# Designing a minibinder for a bacterial replication-associated protein

The target is a bacterial replication-associated protein G2P N-terminal domain-containing protein.

Target sequence: MIDTIVLKIPKGQYYISKPDKFSKNADDFTKYEKPISKITNNPTAEERRLHHYRPCLTLTKRWTKDGQIAQELTIQFSAPKLLYGNNLEELTDSDFDAVLERLTNSLRDIGVNILKPLLATAQVSAVHYSKNIELEDGYTPSFVIKELMKVNISKKLDITRHGFQNDGQSLQYYATSNSLVFYDKIQDIQKTKNRSIDKDQNYIQRSLFEQAQEQKLEILRVEIRIADRRKLNSLLQKLGYPKNPTFKDVFCSGTSQKVVSYYWQELIANHNLFIFTSDIKPKQILNTILINHPKIKHKQAIFLTGLYLLAKDATGIRELRQMLNNRANPRTWTRIVKELKNLNKSPAQYDGWVKQVIAQIDEFQPYKPRFEM

Starting binder: SEIEEFLEEAKEIIKDMIEELKSSDISEERRKEIIEDLVFMLIYAKKYFGDEALERLKKFIKSLQ

Computed backbone of the complex, before any changes:
Amino acid sequence: MIDTIVLKIPKGQYYISKPDKFSKNADDFTKYEKPISKITNNPTAEERRLHHYRPCLTLTKRWTKDGQIAQELTIQFSAPKLLYGNNLEELTDSDFDAVLERLTNSLRDIGVNILKPLLATAQVSAVHYSKNIELEDGYTPSFVIKELMKVNISKKLDITRHGFQNDGQSLQYYATSNSLVFYDKIQDIQKTKNRSIDKDQNYIQRSLFEQAQEQKLEILRVEIRIADRRKLNSLLQKLGYPKNPTFKDVFCSGTSQKVVSYYWQELIANHNLFIFTSDIKPKQILNTILINHPKIKHKQAIFLTGLYLLAKDATGIRELRQMLNNRANPRTWTRIVKELKNLNKSPAQYDGWVKQVIAQIDEFQPYKPRFEM
Amino acid sequence: SEIEEFLEEAKEIIKDMIEELKSSDISEERRKEIIEDLVFMLIYAKKYFGDEALERLKKFIKSLQ
């Protein structure tokens, strides 16, 4: 479902009764004709110590060429943290009115007054789509993340970079406008070292982590972070949804499922799942190729067998691409990927964790902890 | 009803606005901002709930002056 959301409220739709709670960080750096001033109202050190979750606010003033001031309020918050005090428990479509009520009251408590119809219709400029995957049968998030490191991410969805973080507990594929993130949700709850206004470690009680550890929960979190309105609109339009969604429009598990599934398919599943199959002996691979391609030349069958074995090596497809990415022929990898996709087989051959991830992305049932929160 | 919930919420906000406008230490810039915000609230009340909502809020504002 959704987690972090960024709303934009134009001048005239808000009343700020405590303007002194905004820090003045006037940024008059003009790039010629476009000066911008931003002031913020974010959780204080005391609010963080008390573990009271509330939104982060930015008030932007922009000077126009005709001397007018364009003003906009930006509201950033985690919807599940507002309602449940955590983002381990996932929202349902029926939670919208409760989240809207909590958002309205939380804003009013910090001196920001916005009528509920105006909040519900507010334009969305950024959103995180997420799914908590419960791993079973001894699989752990760190194991799955290690396996995902073998994947060769195609340059799709504007993603060009990747990173490993938190001692192998997090894997990110990213660009400025968007990212696909995998991480250990239970371990993330206890982390306190990273500066983040929306990080769980600031707002989740230690008892939640202890209960999750007692239950031996293994939660792999999949998260698609859309950082700006242009990317959000492009993504939604690609999936057949209208542009310029309101807060109410984005509060939809069906849309969230399509986004999570789309990123999973385009970046991971369509090109890489063959490496996550049961141990297959070299002669079995060759035999499978010959059965599926009865007119294939023997030289090409042996070539594909060799590629398959190299791609399944402990260092994975990504290192194989680097070894073969010759300056003389940048299209060699494209040919290799085309041949390897023909080795994708029945889903019954996939490793257990792959089946668990696919099933939970497809069913998209809201995760609910089995212990008291 | 939706109109009654809206009017209850709007009246609370308007009460705070009028209270600040009555403050003796309010700047002219701040006064102008609050008046603009109040005018926009009346415009949105009419847009979403029609002339009944607008007139009820105008009457409420008058009662606070």

Every structure and every shift in binding described here is a computed prediction, not a measurement.

## 1. Design E20Q

Problem. The starting binder is the first parent sequence. Its E20, in helix 1, hydrogen-bonds to target Y15. Does E20Q improve complementarity at the interface?

Solution. Yes, predicted binding improves greatly. Q20 only grazes target Y15 and S17, but binder D16 now hydrogen-bonds to Y15 and binder D37 rests against it. Removing a negative charge one turn from D16 may let these neighbours settle around the tyrosine. This design becomes the parent sequence.

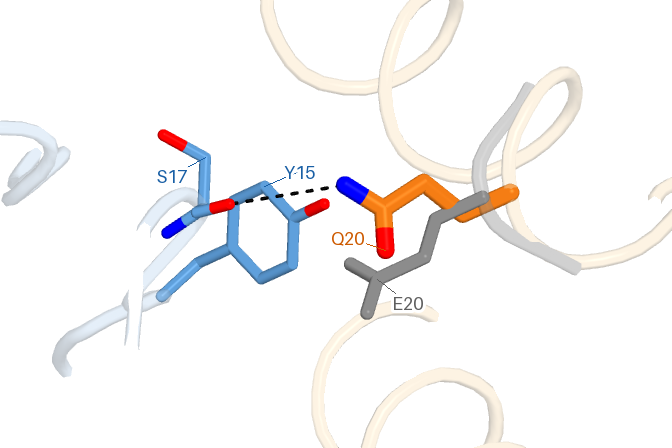
E20Q beside target Y15 and S17, with the old side chain gray, the new one orange and target residues blue. Each close-up shows one of several predicted models, with close polar atoms joined by dashes; the text follows the consensus of the predictions, so the two can differ.

## 2. Design R30L

Problem. Binder R30, in helix 2, hydrogen-bonds to the backbone of target I16 and lies against target P19. Is R30L harmful or helpful to the complex?

Solution. Very harmful, by prediction, and the binder can no longer be placed reliably. Leucine is shorter and its side chain cannot donate a hydrogen bond, so an anchor to the target backbone is probably lost. R30 stays.

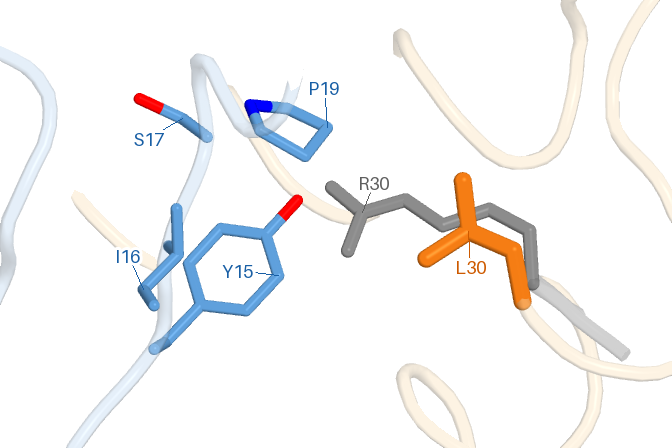
R30L with target Y15, I16, S17 and P19.

## 3. Design M17R

Problem. Binder M17, in helix 1, presses against target Y15. Does the M17R variant hold on to the target more tightly?

Solution. Seemingly not; its predicted grip loosens sharply, and no dependable binding arrangement emerges. Methionine offers the aromatic ring a flexible, nonpolar surface, whereas arginine likely brings a charge that is costly to bury. The change is dropped.

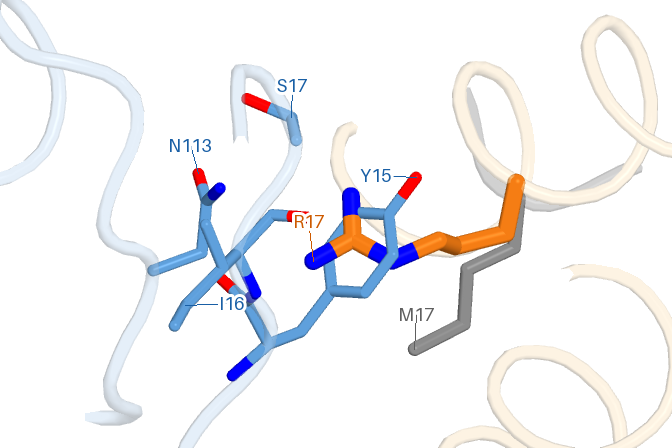
M17R, laid onto the parent sequence's pose, with target Y15, I16, S17 and N113.

## 4. Design D16Y with F40Q

Problem. Binder D16, in helix 1, hydrogen-bonds to target Y15, and binder F40, in helix 2, covers target G12. Weaker or stronger: the binder with D16Y and F40Q?

Solution. Much weaker in the prediction, with its position on the target uncertain. Tyrosine may crowd Y15, or glutamine may cover G12 poorly, but the effects cannot be separated. Neither change is kept.

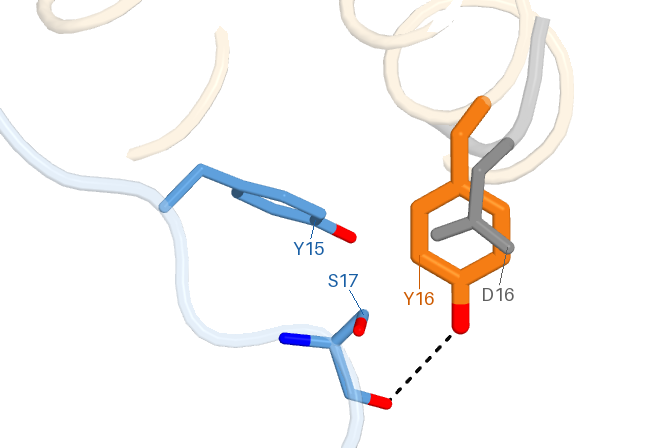
D16Y with target Y15 and S17.

## 5. Design Q20A with R30E

Problem. Binder Q20 brushes target Y15 and S17, while binder R30 meets target P19 and bonds to the I16 backbone. Would Q20A with R30E disrupt binding?

Solution. Yes, predicted binding is severely disrupted, leaving no trustworthy model of the complex. Glutamate, like leucine earlier, cannot replace arginine as a hydrogen-bond donor, which could be explanation enough. Alanine may also contribute, since neither change is tested alone. The parent sequence stands.

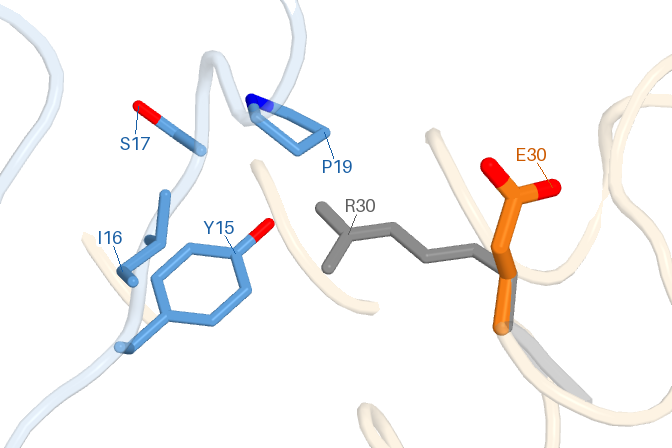
R30E, laid onto the parent sequence's pose, with target Y15, I16, S17 and P19.

## 6. Design Y44V

Problem. Binder Y44, in helix 2, hydrogen-bonds to target Q13 and leans on both Q13 and L118. After Y44V, does the binder attach better than before?

Solution. No, it is predicted to attach less well. V44 still touches target L118, and binder F40 picks up Q13, but binder D37 and Y48 lose touch with target Y15 and L118, respectively. Valine's inability to hydrogen-bond to the target loop is a plausible cause. The change is set aside.

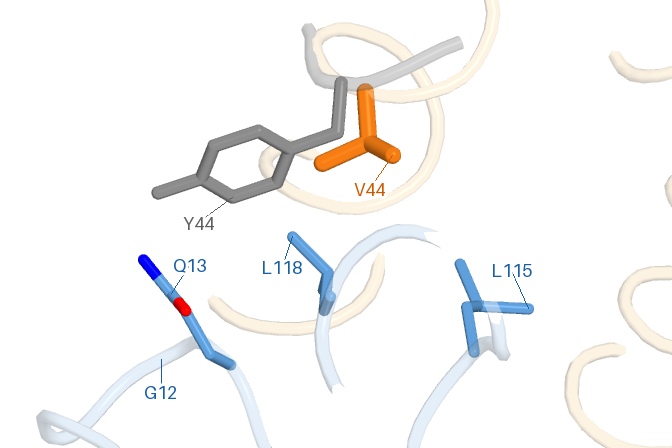
Y44V with target G12, Q13, L115 and L118.

## 7. Design F49M

Problem. Binder F49, in helix 2, makes only glancing contact with target P117. Does F49M improve the fit at the interface?

Solution. No, predicted binding is essentially unchanged. M49 has no consistent partner on the target, and binder M41 slips away from target L115. Those contacts apparently contribute little. The parent sequence keeps F49.

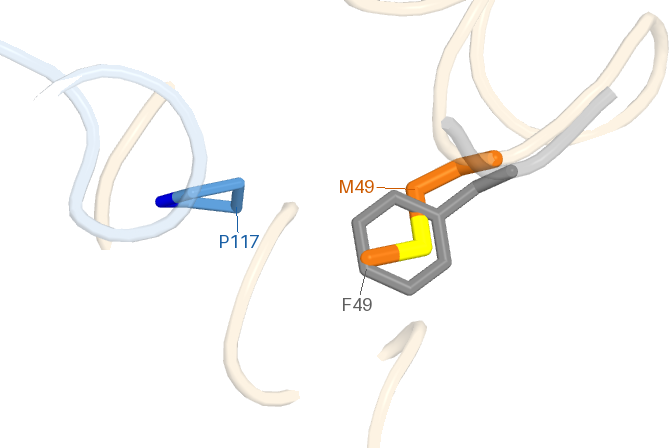
F49M near target P117.

## 8. Design E9W

Problem. Binder E9, in helix 1, forms a salt bridge with target R108, lies against L115 and hydrogen-bonds to the K116 backbone. Does E9W help or harm the complex?

Solution. It is predicted to harm it badly. W9 spreads over target N113, I114 and L115 but gives up the polar links. Binder F6 loses target P117, and binder I13 and M41 lose target L115. The bulky ring probably displaces the binder, and new contacts from binder E29 to target K61 and binder Y44 to target L115 do not compensate. E9 stays.

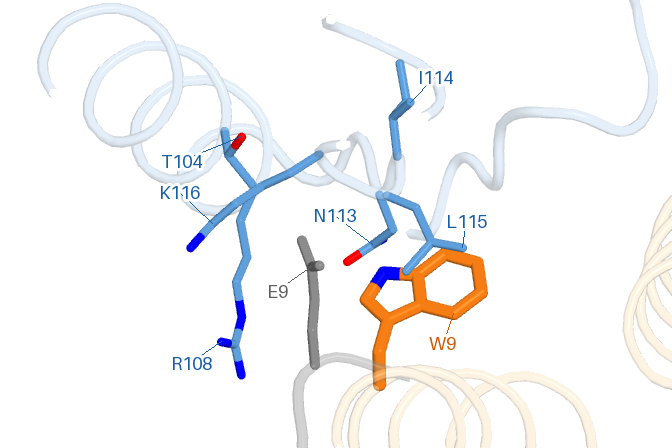
E9W with target R108, N113, I114, L115 and K116.

## 9. Design I18V

Problem. Binder I18, in helix 1, has no lasting contact with the target. Does the I18V variant grip more tightly?

Solution. Seemingly not; its predicted grip stays similar. V18 also stays clear of the target, so trimming a methyl group here probably goes unnoticed at the interface. The change is not adopted.

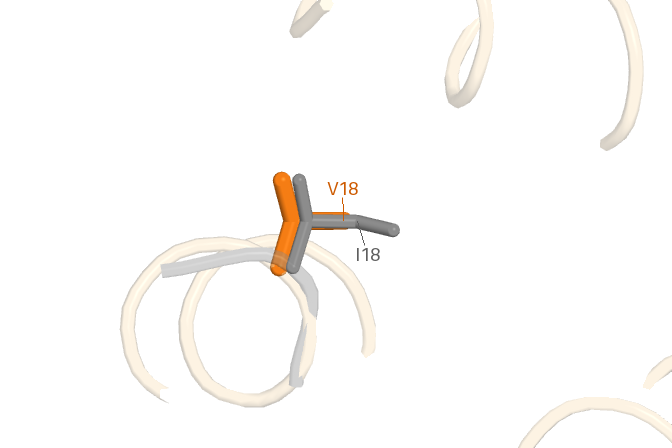
I18V, with no target residue close enough to be drawn.

## 10. Design Y44N

Problem. Binder Y44 still spans target Q13 and L118, hydrogen-bonding to Q13. Weaker or stronger: the binder with Y44N?

Solution. Stronger, according to the prediction. N44 keeps contact with target L118 and hydrogen-bonds to the backbone of target G12. Valine is similar in size yet fares worse than tyrosine, so shrinking alone is unlikely to be the reason. The position seems to reward a hydrogen bond to this loop, which a compact amide supplies well. This design is the new parent sequence.

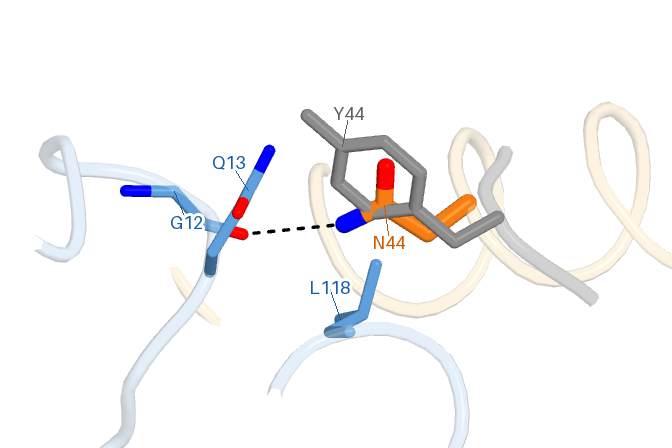
Y44N with target G12, Q13 and L118.

## 11. Design E9N

Problem. Binder E9 pairs with the charge of target R108, touches L115 and bonds to the K116 backbone. Would E9N disrupt binding?

Solution. Yes, the predicted disruption is large. N9 hydrogen-bonds to target R108 but reaches neither L115 nor K116. Asparagine is a carbon shorter than glutamate and uncharged, and either difference could matter. The change is discarded.

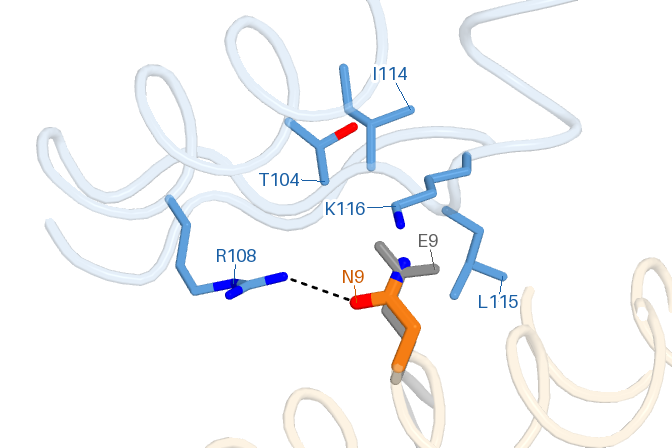
E9N with target R108, I114, L115 and K116.

## 12. Design E9Q with Y48L

Problem. Binder E9 engages target R108, L115 and the K116 backbone. Binder Y48, in helix 2, sits against target P117 and L118 and hydrogen-bonds to T121. With E9Q and Y48L, does the binder attach better than before?

Solution. Yes, it is expected to attach better. Q9 forgoes the salt bridge, keeps target L115 and hydrogen-bonds to the backbones of I114 and K116. L48 keeps the nonpolar contacts with target P117 and L118, without the T121 bond. Glutamine has glutamate's length, suggesting that reach matters more than charge at position 9. Neither change can be credited alone, and both enter the parent sequence.

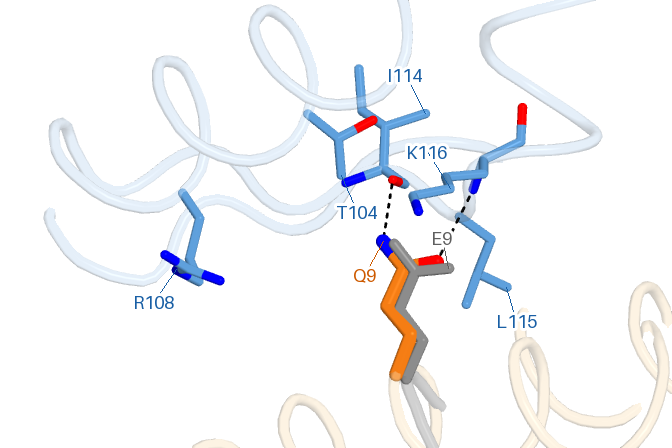
E9Q with target R108, I114, L115 and K116.

## 13. Design F40R

Problem. Binder F40 lies over target G12. Does F40R improve complementarity with the target?

Solution. No, computed binding is about the same. R40 covers target G12 too, perhaps because its long stem and flat end can substitute for a ring against glycine's exposed backbone. The parent sequence retains F40.

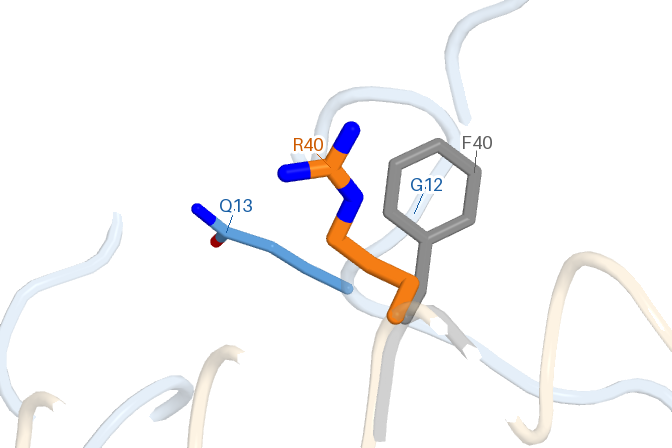
F40R with target G12 and Q13.

## 14. Design I34A with F49H

Problem. In helix 2, binder I34 touches target Y15 and binder F49 skims target P117. Is I34A with F49H harmful or helpful?

Solution. Neither; the prediction is roughly neutral. Neither new residue keeps a regular target contact. Binder D16 trades its bond to target Y15 for a salt bridge with R108, binder R30 pairs with target D27, and binder M41 takes over from I13 at target L115. Binder Q20 loses a bond to the target S17 backbone. Gains and losses may cancel, and neither change is carried forward.

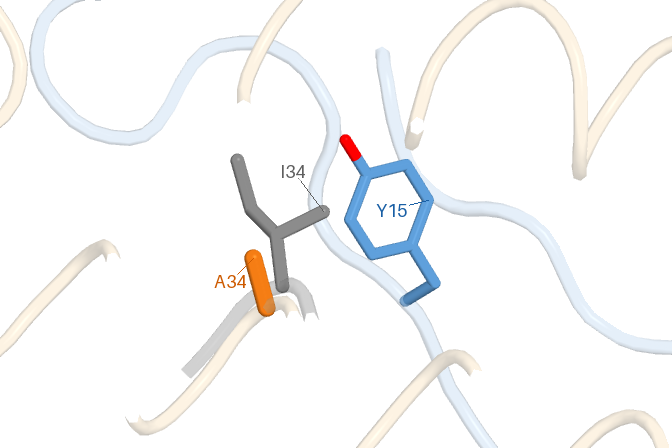
I34A beside target Y15.

## What this target wants from a binder

The best design overall is design 12, carrying E9Q, E20Q, Y44N and Y48L. It is predicted to bind far better than the starting binder, with a confidently modelled interface.

Final binder: SEIEEFLEQAKEIIKDMIEQLKSSDISEERRKEIIEDLVFMLINAKKLFGDEALERLKKFIKSLQ

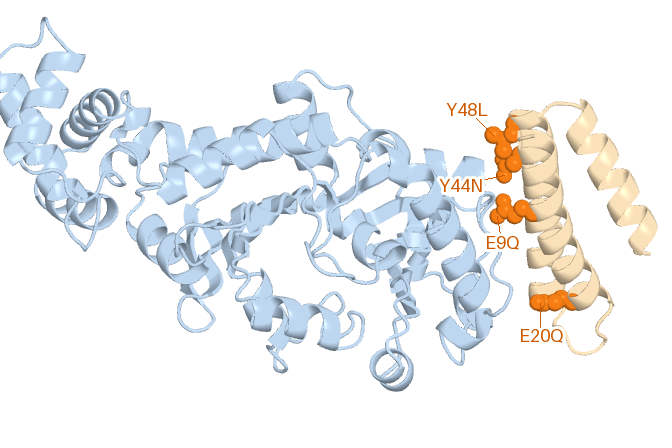
The final complex, with the target pale blue, the binder pale orange and side chains that differ from the start as orange spheres.

The predictions favor hydrogen bonds to the target's loop backbones: binder R30 to target I16, Q20 to S17, N44 to G12, and Q9 to I114 and K116. Position 30 appears to need a long donor, position 20 prefers a neutral amide to an acid, position 44 suits a compact amide, and position 9 suits a polar side chain of glutamine's length.

Target Y15 is surrounded by nonpolar binder I13, M17 and I34 and polar D16, Q20 and D37, with D37 also forming a salt bridge to target K11. Nonpolar binder F6, I13 and L48 cover the target patch of L115, P117 and L118. Binder positions 18, 40 and 49 tolerate at least some substitution.

The predictions weigh against arginine at binder position 17, losing arginine at 30, valine at 44, and either a bulky ring or a shortened side chain at 9.